# A helical minibinder for RecX

The target is the regulatory protein RecX from Actinomycetota, a modulator of the recombinase RecA.

Target sequence: MGRGHDDAAGDEPEAIEGDGEPGSDDSDRLRDPEAALQRARDIAWRSLNRRDRTVAELRELLTAKGAEAGAVEQVIVEVTELGHLDDAGYARRFAEDRRNLDSWGNERIERRLSSLGVSGEDIRRALAEPDRDGEMDRAVELLRRRFPMAPTDDRDRSRALGLLVRRGYESETAYEALRRHAAE

Starting binder, 72 residues: MTIEEEYRIVKKEVKKRFRIFEKALKRIPWAHNNPGKVSKEEKQRLTEEDKKQFKIFRDARQLKGILKRLLS

The site on RecX runs from a largely nonpolar patch (Trp45, Leu82, His84), past a helix end and loop (Leu48 to Asp52), to a mostly charged helical stretch (Arg93 to Asp102). The binder covers it with two helices. All structures and outcomes here are computed predictions, untested by experiment.

Each variant mutates the binder and is compared with the working design, the best one so far.

## The nonpolar patch and the charged stretch

The first variant changes Thr47 to Phe in helix 2, where threonine only grazes target Leu82. Predicted binding is stronger, and Phe47 is kept. The binder shifts and the ring rests on Leu82, probably burying nonpolar surface that threonine cannot reach.

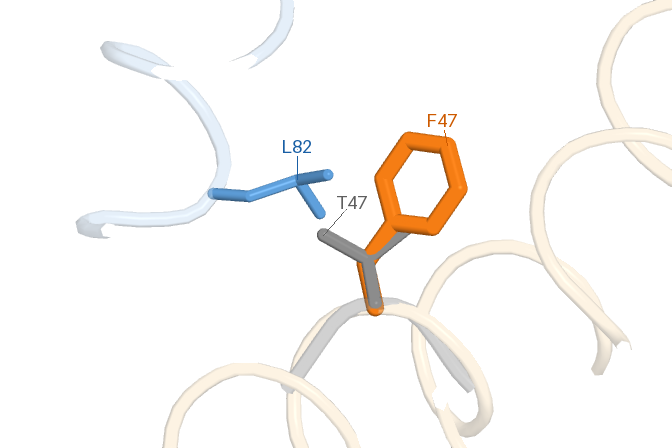
Thr47 to Phe beside target Leu82, with the old binder overlaid on the new pose (old side chain gray, new orange, target blue). Here and below, any dashes link polar atoms that lie close in one sampled model; only those that persist from model to model count as bonds in the text.

Phe21 to Glu in helix 1 comes with Asp50 to Tyr in helix 2. Phe21 lies against target His84, while Asp50 hydrogen-bonds to it and touches Leu82. Computed binding goes down sharply, and both mutations are dropped. No reliable pose emerges, so disruption around His84 is only a plausible explanation.

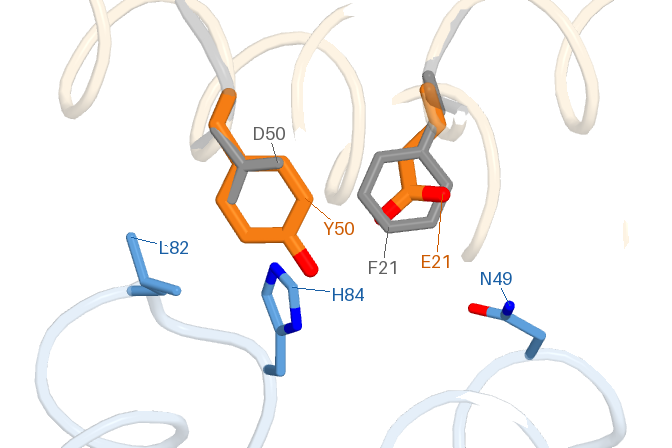
Phe21 to Glu and Asp50 to Tyr, overlaid on the earlier pose near target Asn49, Leu82 and His84.

Gln62 to His replaces a helix 2 residue that contacts target Arg93 and hydrogen-bonds to Asp97. The mutation is predicted to boost binding and is carried forward. In a shifted pose, histidine keeps these interactions and also packs against Asp97, suggesting a closer fit for its polar ring.

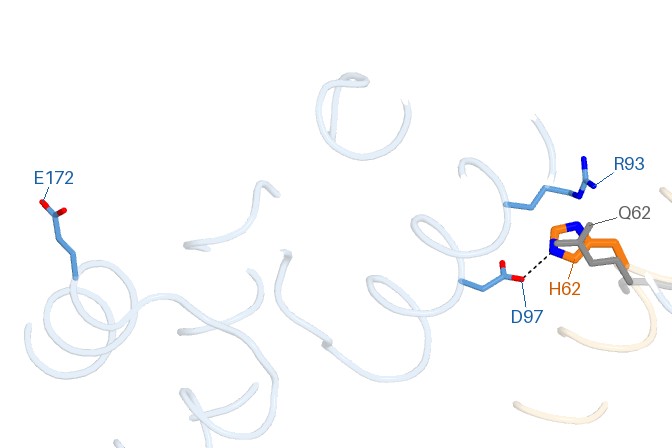
Gln62 to His near target Arg93 and Asp97.

Leu25 to Tyr and Pro29 to Met alter helix 1 residues that both lean on target Trp45. The modelled interaction gets stronger, and both join the working design. Tyr25 spans target Trp45 and His84, Met29 makes only glancing contact, and binder Phe18, Phe21 and Glu22 now meet Trp45. Better seating of the helix may explain the shared gain.

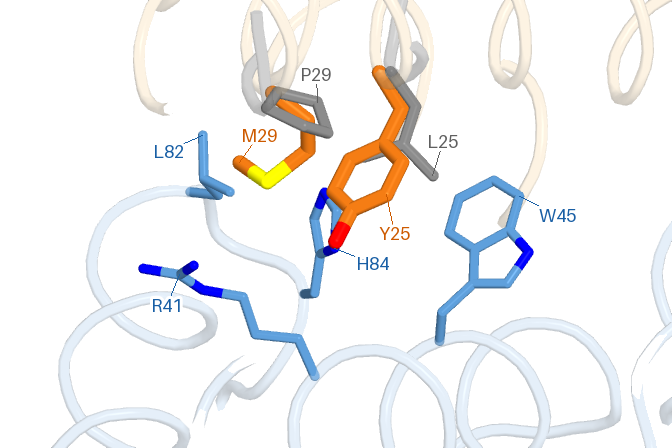
Leu25 to Tyr and Pro29 to Met near target Arg41, Trp45, Leu82 and His84, with the old binder overlaid.

The next variant combines Phe47 to Asp, His62 to Tyr and Ile66 to Lys along helix 2. Phe47 covers target Glu81 and Leu82, His62 engages Arg93 and Asp97, and Ile66 brushes Asp97. Predicted binding is weaker, so none is kept. The binder moves, Tyr62 retains the hydrogen bond and Lys66 pairs with target Glu96, but Asp47 scarcely reaches Leu82. Lost nonpolar contact may outweigh the new salt bridge.

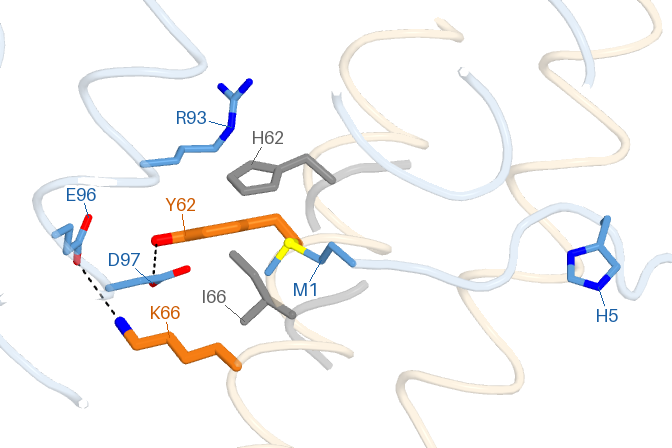
His62 to Tyr and Ile66 to Lys near target Arg93, Glu96 and Asp97.

## The central loop and its flanks

Arg61 to Trp changes a helix 2 residue that hydrogen-bonds to the target backbone at Leu48 and Asn49, lies along Arg50 and Arg51, and forms a salt bridge with Asp52. This is predicted to weaken binding greatly, and Arg61 stays. Tryptophan still touches Arg50 and Arg51, but the hydrogen bonds and charge pairing vanish, which likely accounts for the loss.

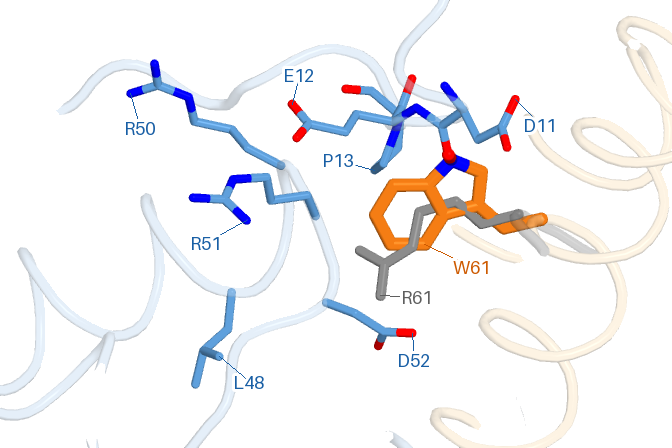
Arg61 to Trp near target Leu48, Arg50, Arg51 and Asp52.

Glu22 to Asp, Asp50 to Gly and Arg69 to Gln together span both helices. Glu22 touches target Trp45, Asp50 engages Leu82 and His84, and Arg69 contacts Leu101 and pairs with Asp102. Computed binding goes down, and the set is discarded. The pose changes: Asp22 pairs with target Arg3, Gly50 has no lasting contact, and Gln69 hydrogen-bonds to Arg98 and Asp102. Losing the His84 hydrogen bond or the Asp102 salt bridge could be responsible.

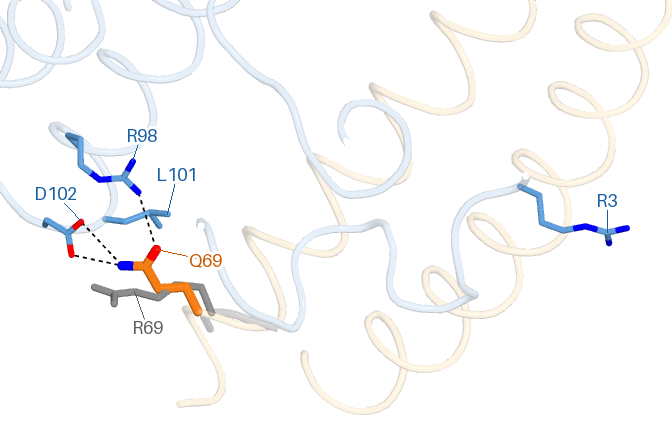
Arg69 to Gln near target Arg98, Leu101 and Asp102.

His62 to Leu puts a nonpolar side chain where histidine meets target Arg93 and Asp97. The modelled interaction gets much weaker, so histidine remains. The binder shifts and leucine only skims target Asp52 and Arg93, presumably because it offers this charged surface no hydrogen bond.

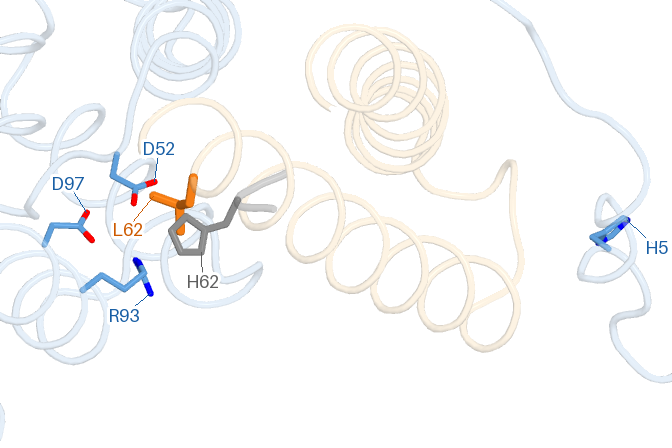
His62 to Leu near target Asp52, Arg93 and Asp97.

Arg61 to Lys changes the shape of the positive side chain linking target Asp52 with the Leu48 and Asn49 backbone. It is predicted to diminish binding and is not adopted. Lysine keeps the backbone hydrogen bonds but loses the salt bridge and the packing on target Arg50 and Arg51. Arginine's broad guanidinium group seems necessary to reach all these partners at once.

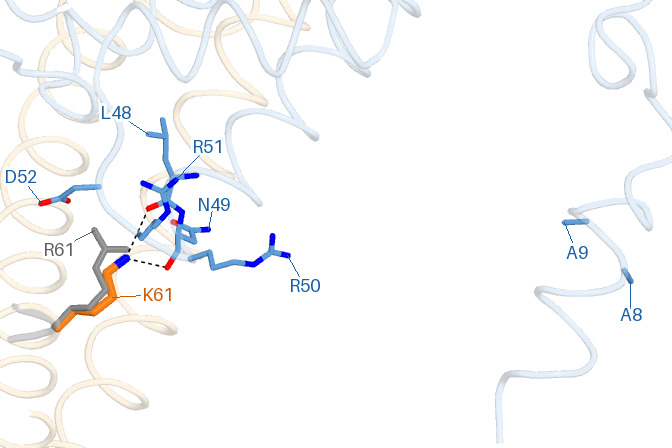
Arg61 to Lys beside target Leu48 through Asp52.

Phe18 to Tyr adds a hydroxyl to a helix 1 ring resting on target Trp45 and Asn49. Predicted binding is essentially unchanged, and the working design keeps Phe18. Tyrosine makes the same contacts, so the hydroxyl apparently adds little.

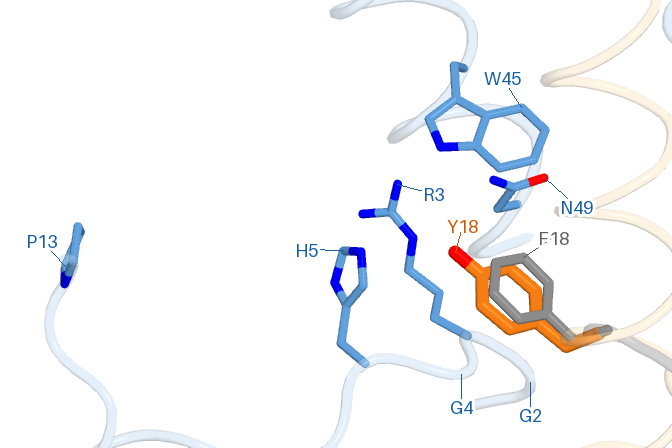
Phe18 to Tyr near target Trp45 and Asn49.

Phe18 to Lys is paired with Asp50 to Met, replacing that same ring and the hydrogen-bond partner of target His84. Computed binding goes down steeply, and neither is retained. In the altered pose, Lys18 finds no stable partner, Met50 touches target Trp45 and Leu82, and both Met50 and binder Tyr25 are out of contact with His84. A loosened hold on His84 is a possible cause, though the mutations cannot be separated.

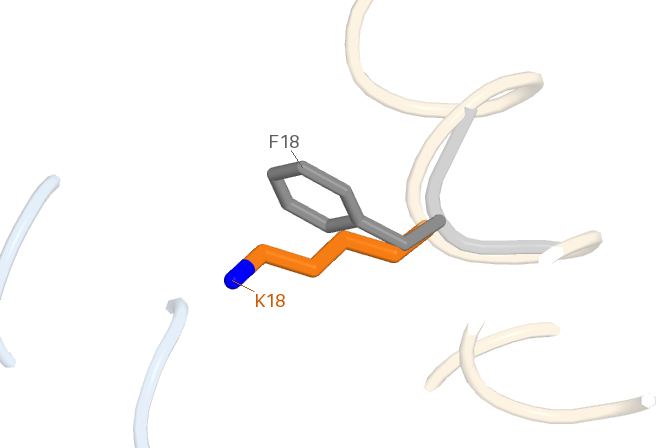
Phe18 to Lys, with the old binder overlaid and no target residue near enough to draw.

His62 to Asn tries a smaller polar group in place of the ring contacting target Arg93 and Asp97. Predicted binding is weaker, and His62 stays. Asparagine hydrogen-bonds to target Asp52 instead, suggesting that polarity alone cannot replace reaching Asp97.

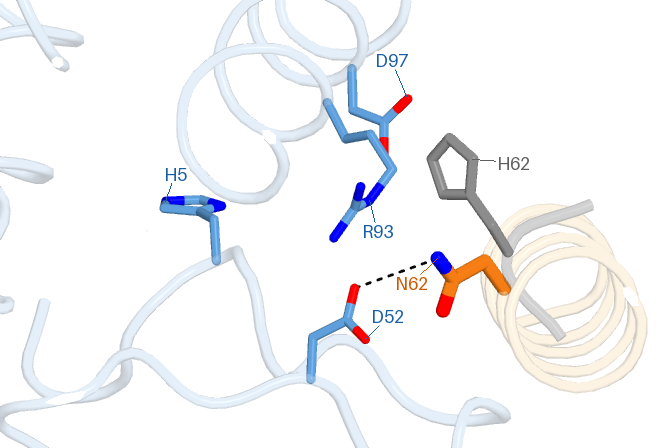
His62 to Asn near target Asp52, Arg93 and Asp97.

## Around target Asn49, Leu82 and Leu101

Phe18 to Met, Phe21 to Asn and Ile28 to Tyr come together on helix 1. Phe18 touches target Trp45 and Asn49, Phe21 touches Trp45 and His84, and Ile28 has no consistent contact. The combination is predicted to strengthen binding and becomes the working design. Met18 just brushes target Asn49, Asn21 hydrogen-bonds to it, and Tyr28 reaches Leu82. Binder Arg58 also gains a hydrogen bond to the target Gly83 backbone. Together these appear to outweigh the lost phenylalanine packing.

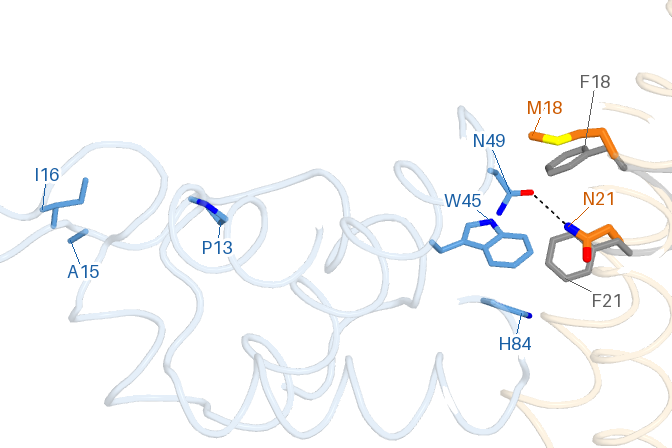
Phe18 to Met and Phe21 to Asn near target Trp45, Asn49 and His84.

Asn21 to Ile and Lys51 to Leu replace a hydrogen-bond partner of target Asn49 and a helix 2 residue lying on Leu82. The modelled interaction gets weaker, and the pair is set aside. Ile21 trades the hydrogen bond for contact with target Trp45, while Leu51 hardly meets Leu82 or Gly83. Either loss could matter.

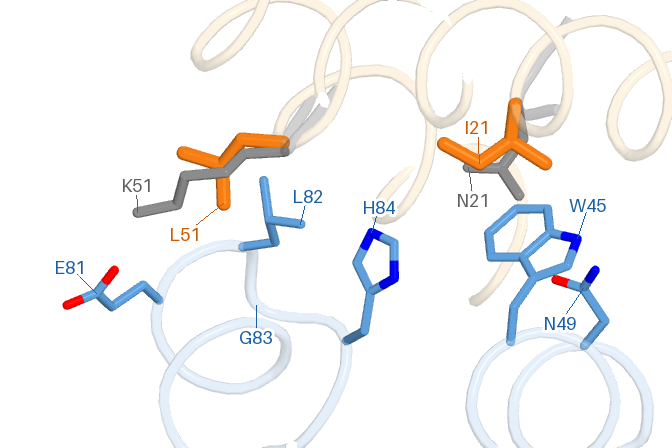
Asn21 to Ile and Lys51 to Leu near target Trp45, Asn49, Leu82 and Gly83.

Ile66 to Tyr enlarges a side chain in faint contact with target Asp97 and Leu101. Computed binding holds about level, so Ile66 remains. Tyrosine settles against target Asn100 and Leu101, and the contacts do not explain why this brings no gain.

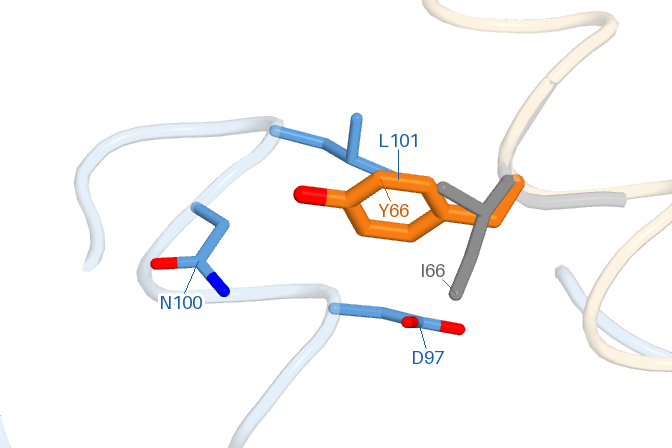
Ile66 to Tyr near target Asp97, Asn100 and Leu101, with the old binder overlaid.

Glu22 to Leu and Tyr25 to Gln alter residues that both touch target Trp45, with Tyr25 also covering Leu82 and His84. Predicted binding is about the same, and neither is taken up. Leu22 only grazes target Asn49, while Gln25 hydrogen-bonds to it and still contacts Trp45 and His84. The new bond may offset the lost packing.

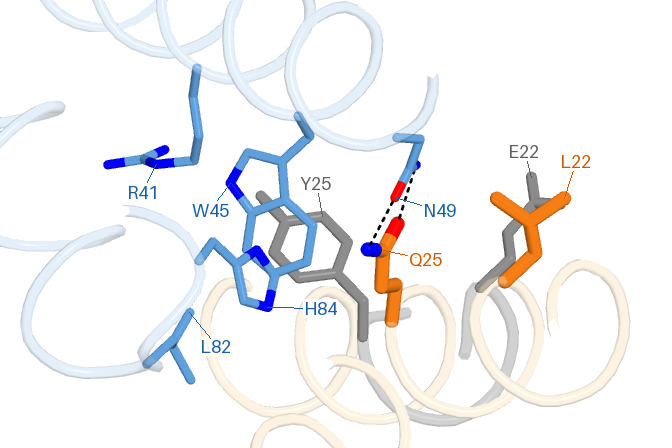
Glu22 to Leu and Tyr25 to Gln near target Trp45, Asn49, Leu82 and His84.

Arg58 to Trp changes a helix 2 residue that touches target Asp52, hydrogen-bonds to the Gly83 backbone and sits near the like charge of Arg93. The mutation is predicted to diminish binding and is left out. Tryptophan lies against target Asp52 and Arg93 without the hydrogen bond, whose loss may cost more than relieving the repulsion gains.

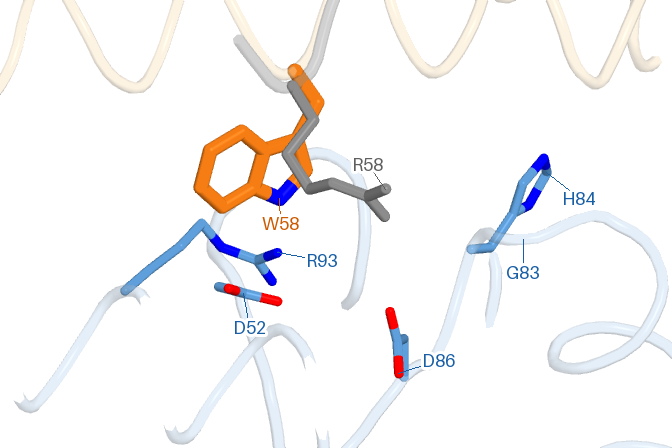
Arg58 to Trp near target Asp52, Gly83 and Arg93.

## The whole interface

The best design overall carries Phe18 to Met, Phe21 to Asn, Leu25 to Tyr, Ile28 to Tyr, Pro29 to Met, Thr47 to Phe and Gln62 to His. Its predicted binding is much stronger than that of the start, and its interface is modelled with confidence.

Final sequence: MTIEEEYRIVKKEVKKRMRINEKAYKRYMWAHNNPGKVSKEEKQRLFEEDKKQFKIFRDARHLKGILKRLLS

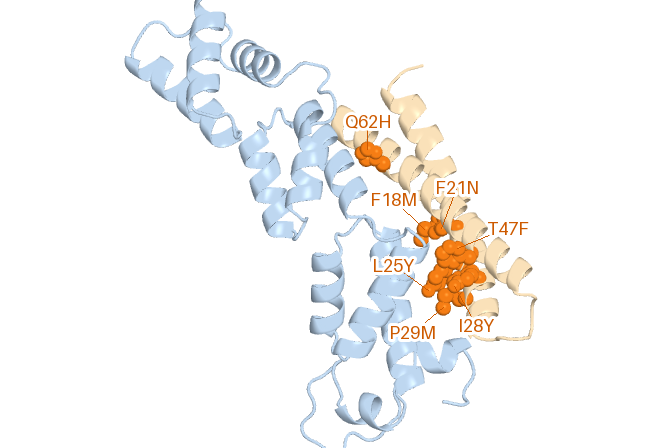
The final complex, with RecX pale blue, the binder pale orange and side chains that differ from the start as orange spheres.

Along the target's central loop and charged stretch, the predictions favor specific polar side chains. The clearest are binder Arg61, joining the target backbone to Asp52, and binder His62, fitting against target Arg93 and Asp97. Arginine is also preferred to tryptophan at binder position 58.

At the nonpolar patch, they favor a large hydrophobic residue such as Phe at position 47, over target Leu82. Combined mutations give less direct support to binder Asp50 bonding with His84, Asn21 bonding with Asn49, Tyr28 on Leu82 and Arg69 pairing with Asp102. Binder positions 18, 22, 25 and 66 show some latitude.

The predictions argue against hydrophobic replacements at binder positions 58, 61 and 62, against shorter substitutes such as Lys61 or Asn62, and probably against giving up Asp50, since every variant lacking it has weaker computed binding.